# Mutating an antibody Fv against a single domain-containing protein from the obscura group

Target (possibly one domain of the protein): MGFTPETEVSLNNYAHTAYPGRCVLDMEPSLVTLELGQGINLPNIPCVVLYCIGDGYGALHKCDHSKPPQSCRYGDFQKLDAAFPDCCQRKIICD

Starting Fv, numbered sequentially along each chain: VH: EVQLVESGGGLVQPGGSLRLSCAASGFDIYFLGISWVRQAPGKGLEWVASIDRALRSIDYADSVKGRFTISADTSKNTAYLQMNSLRAEDTAVYYCARDLYPFNLLDLWGQGTLVTVSS VL: DIQMTQSPSSLSASVGDRVTITCRASQDIGTLLAWYQQKPGKAPKLLIYSASRLRSGVPSRFSGSGSGTDFTLTISSLQPEDFATYYCQQTLSVPITFGQGTKVEIK

Structure prediction before any mutation:
């Protein structure tokens, strides 16, 4: 039985002077650049998605694993290879 | 190949109902908002409604509140505009647009679908 | 609500002309302003956002300027494909509001 945690979105500045108007991520060994309206699943962080929304700002989507149902705790990820937000799904262990 | 395609427009009598669809391809509507903007014949652009599923945000223009309902089905990558209690002044081409919320930037538009409300 | 006022409502110009369209917001919107081009029978197309940033693929003859309440779209040398209606939009808040449009016609 799986439970999908809430998701959260943060707005972060990904601007870089060498790539005006783009969102730039340093994902060693290379830079990833995004145009307006483009998104990417972060290759080194599962179940995290970034969309470039203008003027170097990006909307970063993550699972909020800090708030399991009352009297429960999170177990294993159930669908880590699924599309966001389904990849956030966790097994719950309730007493 | 990123695109939005509207459908469901047509002729309807005053007081009638119509449901518009906005099918998205090349991006996931879960992450990026959808807005409906209409344009009466020979007139300017008027915002109607917006939805952003990731931010859990829905907004309506005052002129349509209580009559129109915006929704999205992420499994079909499609947004909808349910229009009830239609009036002659609702006659317009209805566009859906990708909305880079919270900046309200409409960076991608569909081709539009015509709604005519006439007796 | 933020009202957007464009001027002129229409203009006639020749190919090669410099064209200037203005947009005024009823309150300070910083640089949160977009410009759209719409050709007859077609959907609007985003040209400029953040007052002055050109959308990728938009010709460099288009430029935008301004901040606060007063904004300008300039076409430095008008081309045949630029005959269209232009709209400004504030991107600060809902309700989303547009200017009433400026039609650019061939002289």
């Amino acid at each position: 039985m799986g439970f999908t945690p809430e998701t959260e979105v943060s707005l972060n500045n990904y601007a870089h002077t060498a790539y005006p108007g783009r969102c730039v991520l340093d994902m060693e060994p290379s830079l990833v650049t995004l145009e307006l309206g483009q998104g990417i699943n972060l290759p080194n962080i599962p179940c995290v998605v970034l969309y470039c929304i203008g003027d170097g700002y990006g909307a970063l989507h993550k699972c909020d694993h800090s708030k399991p149902p009352q009297s429960c705790r999170y177990g294993d990820f159930q669908k880590l290879d699924a599309a966001f937000p389904d990849c956030c799904q966790r097994k719950i262990i309730c007493d | 190949e990123v695109q939005l395609v509207e459908s469901g427009g047509g002729l309807v009598q005053p007081g009638g109902s119509l449901r518009l669809s906005c099918a998205a391809s090349g991006f996931d509507i879960y992450f990026l908002g959808i807005s409906w903007v209409r344009q009466a014949p020979g007139k300017g652009l008027e915002w109607v409604a917006s939805i952003d599923r990731a931010l859990r945000s829905i907004d309506y223009a005052d002129s349509v509140k209580g009559r129109f309902t915006i929704s999205a089905d992420t499994s079909k990558n499609t947004a909808y505009l349910q229009m009830n209690s239609l009036r002659a002044e609702d006659t317009a081409v209805y566009y859906c647009a990708r909305d880079l919320y919270p900046f309200n930037l409409l960076d991608l538009w569909g081709q539009g679908t015509l709604v005519t409300v006439s007796s | 609500d933020i009202q957007m006022t464009q001027s002129p409502s229409s203009l006639s110009a020749s190919v090669g002309d410099r064209v200037t369209i203005t947009c005024r917001a009823s309150q300070d919107i910083g640089t949160l302003l977009a410009w759209y081009q719409q050709k007859p029978g077609k959907a609007p197309k985003l040209l400029i956002y953040s007052a002055s940033r050109l959308r990728s693929g938009v010709p460099s003859r288009f430029s935008g300027s301004g901040s606060g309440t007063d904004f300008t779209l300039t076409i430095s040398s008008l081309q045949p494909e630029d005959f269209a209606t232009y709209y400004c939009q504030q991107t600060l808040s809902v309700p989303i509001t547009f200017g009433q449009g400026t039609k650019v016609e061939i002289k």

All structures and binding outcomes here come from prediction, not from measurement.

## H:Phe31→Ile / H:Leu32→Glu

With H:Phe31→Ile and H:Leu32→Glu, predicted binding is much weaker than for the starting design. (H: and L: mark the antibody's heavy and light chains; target residues have no prefix.) In CDR-H1, H:Phe31 originally lies against Val49, Tyr51, His61 and Phe84, while H:Leu32 also meets Tyr51. The variant cannot be placed reliably on the target. A charged glutamate probably suits this largely hydrophobic patch poorly, although isoleucine's different shape may contribute.

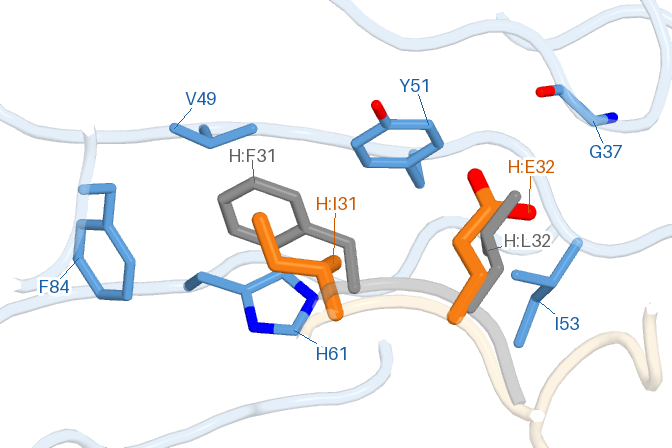
H:Phe31→Ile / H:Leu32→Glu overlaid on the earlier pose near Val49, Tyr51, His61 and Phe84, with old side chains gray, new ones orange and target residues blue. Only one of the repeated predictions is pictured each time, with dashes for its possible hydrogen bonds; the text follows the consensus of the predictions, so the two can differ.

## H:Arg56→Gln / H:Leu105→Gly

The modelled interface deteriorates with H:Arg56→Gln and H:Leu105→Gly. H:Arg56 in CDR-H2 only grazes Thr7, and H:Leu105 in CDR-H3 rests against Leu36; neither replacement keeps a consistent contact. H:Tyr101 gains contact with Leu11 and L:Arg53 sits closer against Asp55, but H:Leu100 loses Ile53 and H:Phe103 loses Tyr57. Glycine may loosen CDR-H3, though the two mutations cannot be separated.

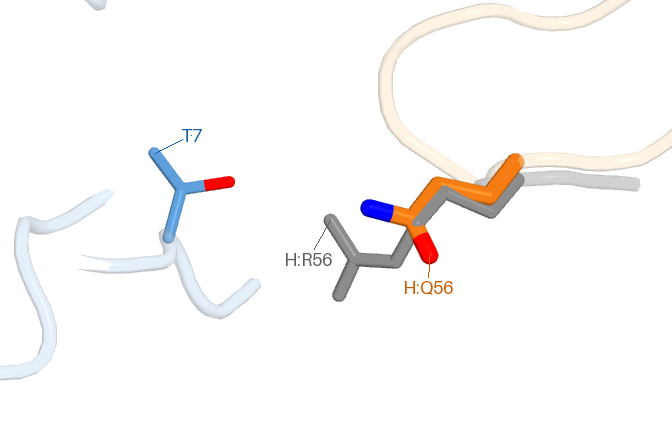
H:Arg56→Gln beside the target's Thr7.

## L:Tyr49→Gly

L:Tyr49→Gly is predicted to bind far more weakly. This framework tyrosine covers Leu36 and Gly54, and without it the prediction finds no dependable binding mode. Glycine presumably leaves a gap where the broad ring met the target. Because the mutation stands alone, it shows how much a residue outside the CDRs can matter to the model.

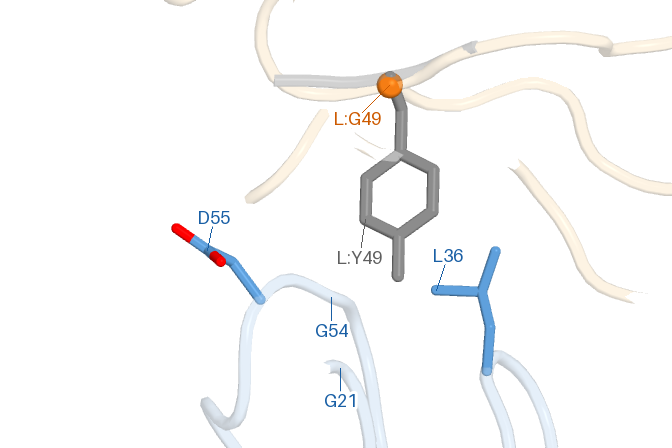
L:Tyr49→Gly overlaid on the earlier pose near Gly21, Leu36, Gly54 and Asp55.

## H:Asp28→Asn / H:Tyr101→Leu

Predicted binding is stronger with H:Asp28→Asn and H:Tyr101→Leu, making this the best design so far. In CDR-H1, H:Asp28 merely brushes Tyr51, whereas asparagine hydrogen-bonds to the backbone of Phe84. Its neutral amide can donate a hydrogen bond, which a charged aspartate cannot. Position H:101 in CDR-H3 only skims Ile53 with either side chain.

Elsewhere, H:Arg98 gains a hydrogen bond to the Gly37 backbone and H:Tyr30 settles against Thr7, while H:Leu105 loses contact with Leu36. The asparagine offers a plausible explanation, but neither mutation is tested alone. Both carry forward.

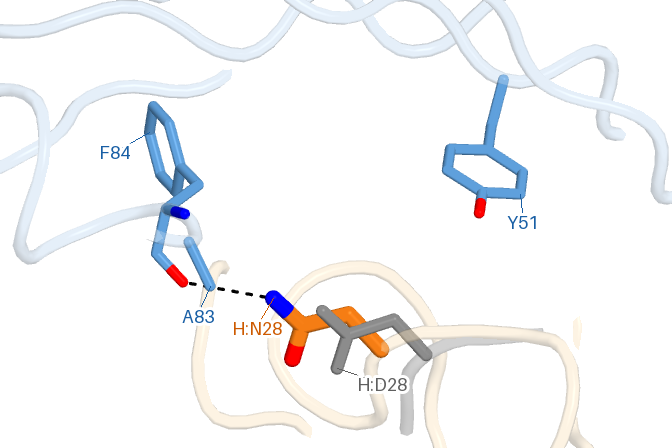
H:Asp28→Asn near Tyr51, Ala83 and Phe84.

## H:Leu100→Asp / H:Asp107→Gly

Combining H:Leu100→Asp and H:Asp107→Gly in CDR-H3 makes the modelled interface deteriorate sharply. In the best design so far, H:Leu100 nestles against Leu36, Gly37 and Ile53, while H:Asp107 makes only glancing contact with Leu36 and Gly37. The variant has no trustworthy placement. Burying a carboxylate among nonpolar side chains is probably costly, and the glycine may also unsettle the base of the loop.

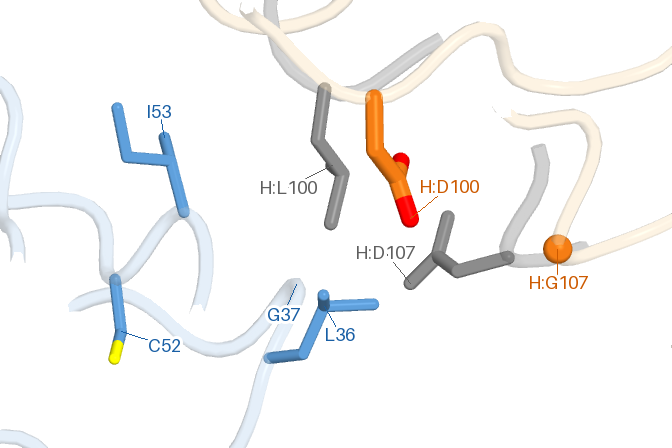
H:Leu100→Asp / H:Asp107→Gly near Leu36, Gly37, Cys52 and Ile53.

## H:Leu100→Tyr

On its own, H:Leu100→Tyr gives much weaker predicted binding. Leucine's fit against Leu36, Gly37 and Ile53 again gives way to an uncertain complex. Tyrosine is largely hydrophobic, but it is also longer, more rigid and tipped with a hydroxyl. Together with the aspartate variant, this suggests a confined site that needs a nonpolar side chain of about leucine's size.

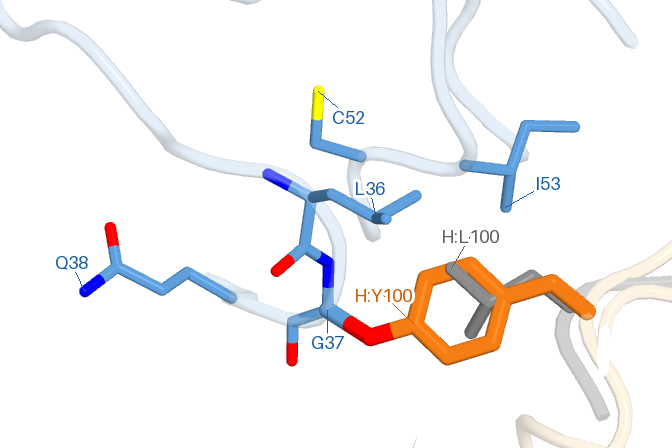
H:Leu100→Tyr among Leu36, Gly37, Gln38, Cys52 and Ile53.

## H:Phe31→Leu

The modelled interface improves with H:Phe31→Leu, and this variant becomes the best design so far. Leucine keeps phenylalanine's contacts with Val49, Tyr51, His61 and Phe84, and its backbone now hydrogen-bonds to His61. The smaller side chain may let CDR-H1 settle into a better position while still filling the patch. The gain belongs to this single mutation, so an aromatic ring appears unnecessary here.

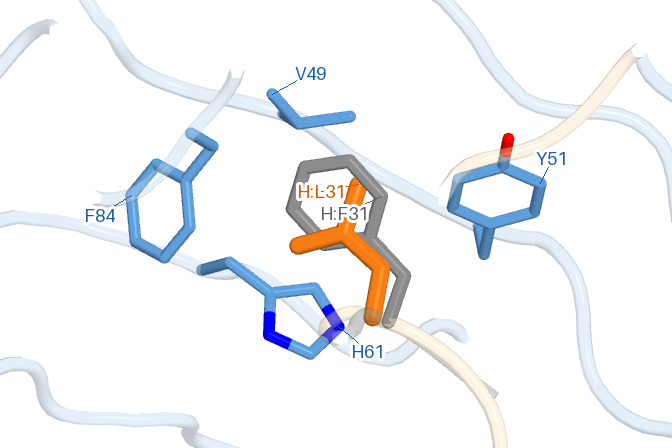
H:Phe31→Leu against Val49, Tyr51, His61 and Phe84.

## H:Tyr30→Phe / H:Asp99→Leu

The variant carrying H:Tyr30→Phe and H:Asp99→Leu is predicted to bind more tightly, and both mutations join the best design so far. Phenylalanine gives up tyrosine's hydrogen bond to Thr7 but keeps the ring against Thr7, Phe84 and Pro85, so the hydroxyl seems dispensable. Position H:99 in CDR-H3 has no consistent target contact before or after. The contacts do not explain the gain, which could come from either mutation.

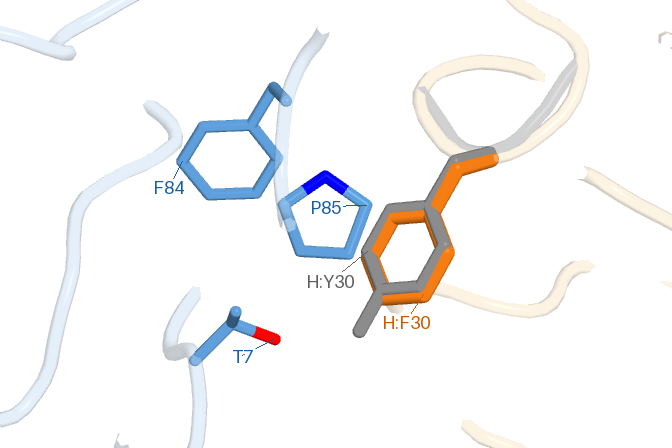
H:Tyr30→Phe beside Thr7, Phe84 and Pro85.

## H:Asp52→Ser / L:Ile96→Leu

H:Asp52→Ser with L:Ile96→Leu leaves predicted binding essentially unchanged. These positions, in CDR-H2 and CDR-L3, do not engage the target with either the old or the new side chains, which probably explains the tolerance. Neither mutation is kept.

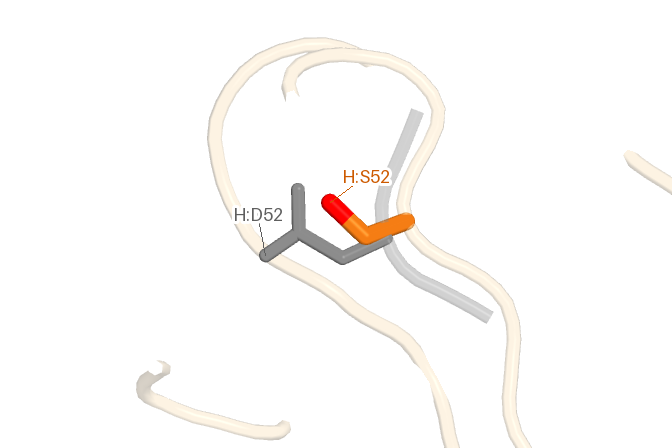
H:Asp52→Ser, with no target residue near enough to draw.

## H:Leu106→Phe

After H:Leu106→Phe, the modelled interface is about as good as before. Although the position is in CDR-H3, neither leucine nor phenylalanine makes lasting contact with the target, so the extra hydrophobic surface apparently goes unused. Leucine stays.

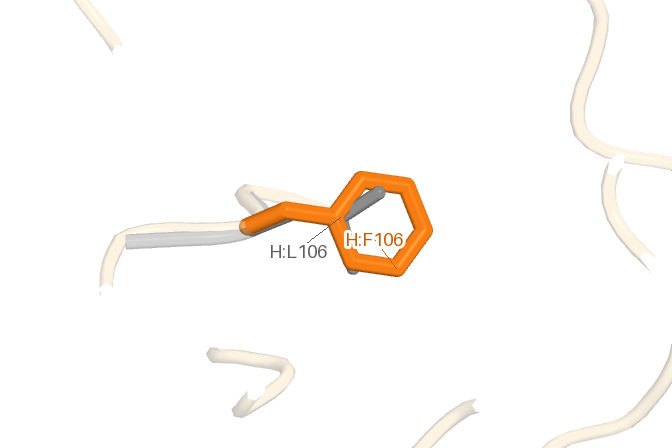
H:Leu106→Phe, with no target residue within drawing range.

## L:Ser52→Asn

L:Ser52→Asn is predicted to bind about as tightly as the best design so far. Neither residue at this CDR-L2 position engages the target. Nearby L:Tyr49 gains a hydrogen bond to the Gly21 backbone, a reminder that an extra bond in a model need not improve the outcome. Serine is retained.

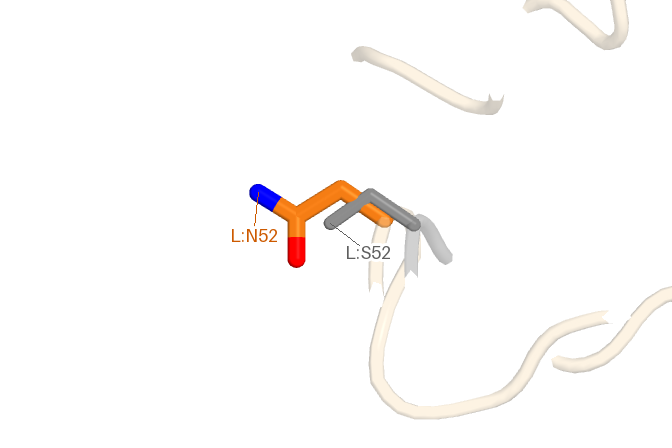
L:Ser52→Asn, with no target residue close by.

## H:Leu31→Ile / H:Phe103→Trp

For H:Leu31→Ile with H:Phe103→Trp, predicted binding is weaker. Isoleucine still meets Val49, Tyr51, His61 and Phe84, but the backbone hydrogen bond to His61 disappears. In CDR-H3, tryptophan keeps phenylalanine's contacts with Ile53 and Tyr57 and adds a hydrogen bond to the Ile53 backbone. However, H:Leu100 loses Ile53 and L:Arg53 loses Pro20.

Isoleucine branches next to the backbone and may shift CDR-H1, while the larger indole may displace its neighbours. Either could account for the decline, and both are dropped.

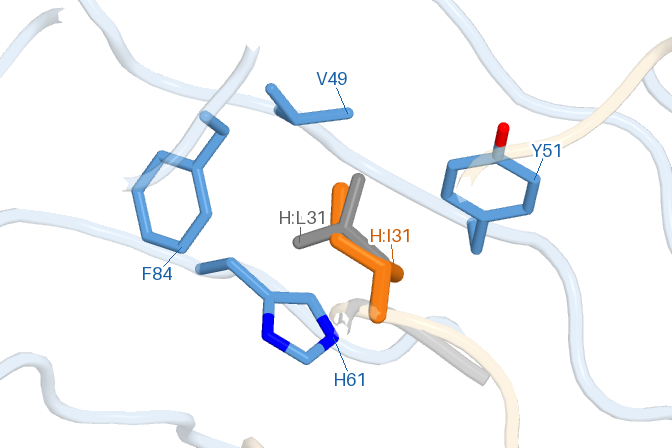
H:Leu31→Ile against Val49, Tyr51, His61 and Phe84.

## H:Ile58→Thr

H:Ile58→Thr makes no appreciable difference to predicted binding. This CDR-H2 position has no regular target contact with either residue, so the added polarity probably has little effect on the interface. Isoleucine remains.

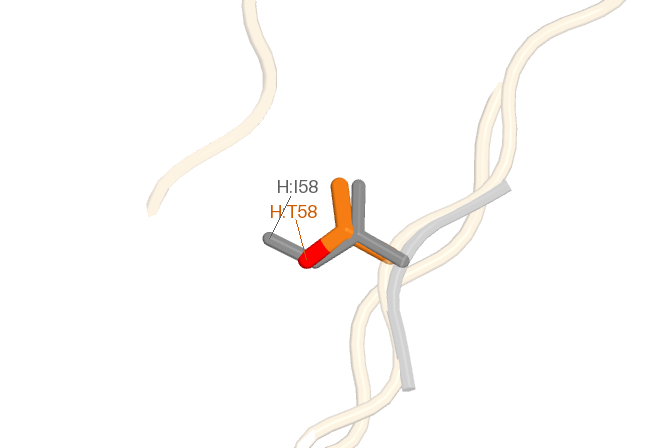
H:Ile58→Thr, with no target residue in the close-up.

## H:Pro102→Leu / L:Ser56→Asn

With H:Pro102→Leu and L:Ser56→Asn, the antibody is predicted to bind more weakly. Leucine preserves proline's contact with Leu11. In CDR-L2, asparagine lies against Glu35 and hydrogen-bonds to it, where serine hardly reaches it, while L:Arg53 loses Pro20. These contacts do not readily explain the decline. Proline may help hold CDR-H3 in shape, but the pairing leaves that unproven. Neither mutation is kept.

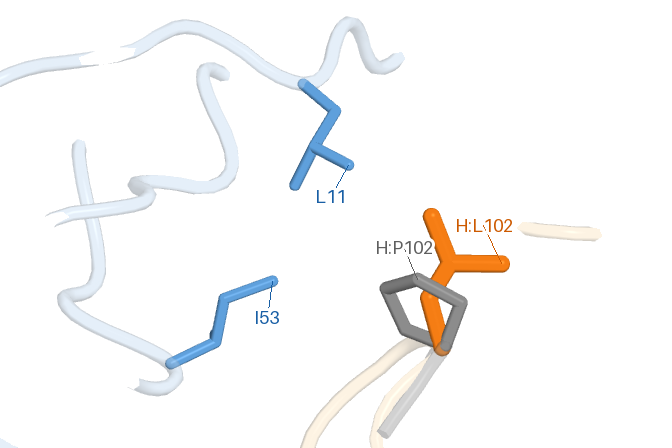
H:Pro102→Leu near Leu11 and Ile53.

## H:Leu31→Pro / L:Arg53→Thr

The modelled interface deteriorates greatly with H:Leu31→Pro and L:Arg53→Thr. Proline retains Tyr51 and His61, including the backbone hydrogen bond, but loses Val49 and Phe84. H:Asn28 also loses its bond to the Phe84 backbone. In CDR-L2, arginine lies along Pro20 and Gly21 and forms a salt bridge with Asp55; the short, neutral threonine only grazes Gly21.

New contacts from H:Leu100 to Gly37 and from H:Phe103 to Gly54 do not compensate. Two separate patches are eroded at once, and both losses probably contribute. The variant is discarded.

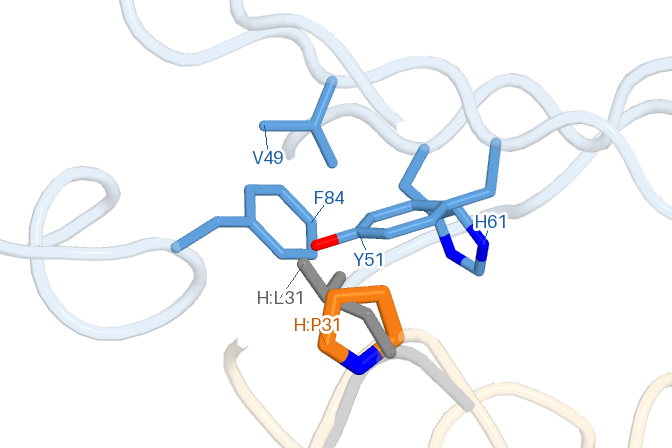
H:Leu31→Pro near Val49, Tyr51, His61 and Phe84.

## The final design

The best design overall carries H:Asp28→Asn / H:Tyr30→Phe / H:Phe31→Leu / H:Asp99→Leu / H:Tyr101→Leu, with the light chain unchanged. Its predicted binding is much stronger than that of the starting design, and its interface is modelled with confidence.

Final sequence: VH: EVQLVESGGGLVQPGGSLRLSCAASGFNIFLLGISWVRQAPGKGLEWVASIDRALRSIDYADSVKGRFTISADTSKNTAYLQMNSLRAEDTAVYYCARLLLPFNLLDLWGQGTLVTVSS VL: DIQMTQSPSSLSASVGDRVTITCRASQDIGTLLAWYQQKPGKAPKLLIYSASRLRSGVPSRFSGSGSGTDFTLTISSLQPEDFATYYCQQTLSVPITFGQGTKVEIK

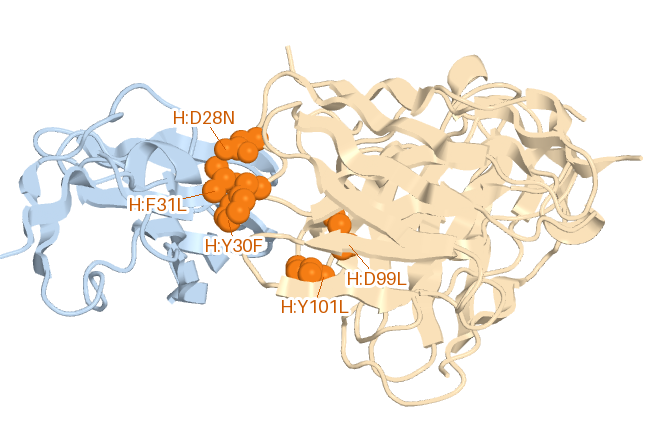
The final complex, with the target pale blue, the antibody pale orange and side chains that differ from the start as orange spheres.

## What this target wants from a binder

The predictions favor hydrophobic side chains of well-matched size in two regions. Around Val49, Tyr51, His61 and Phe84, leucine at H:31 does better than phenylalanine and allows a backbone hydrogen bond to His61. It is flanked by H:Leu32 on Tyr51, an aromatic ring at H:30 on Thr7, Phe84 and Pro85, and a neutral amide at H:28 bonded to the Phe84 backbone.

Around Leu36, Ile53 and Gly54, single mutations give the clearest support for leucine at H:100 and a substantial side chain such as tyrosine at L:49. H:Phe103 extends this surface to Tyr57, H:Pro102 meets Leu11, and H:Leu105 adds cover for Leu36.

Arginines supply polar contacts in the final model: L:Arg53 pairs with Asp55, H:Arg56 pairs with Glu6 and bonds to the Thr7 backbone, and H:Arg98 bonds to the Gly37 backbone. Their individual contributions remain untested.

The predictions argue against tyrosine at H:100 and glycine at L:49. On the weaker evidence of paired mutations, they also disfavor acidic residues at H:32 or H:100, isoleucine or proline at H:31, and giving up H:Pro102, H:Phe103, H:Leu105 or L:Arg53. The substitutions tried away from the contact surface, at H:52, H:58, H:106, L:52 and L:96, offer little predicted benefit.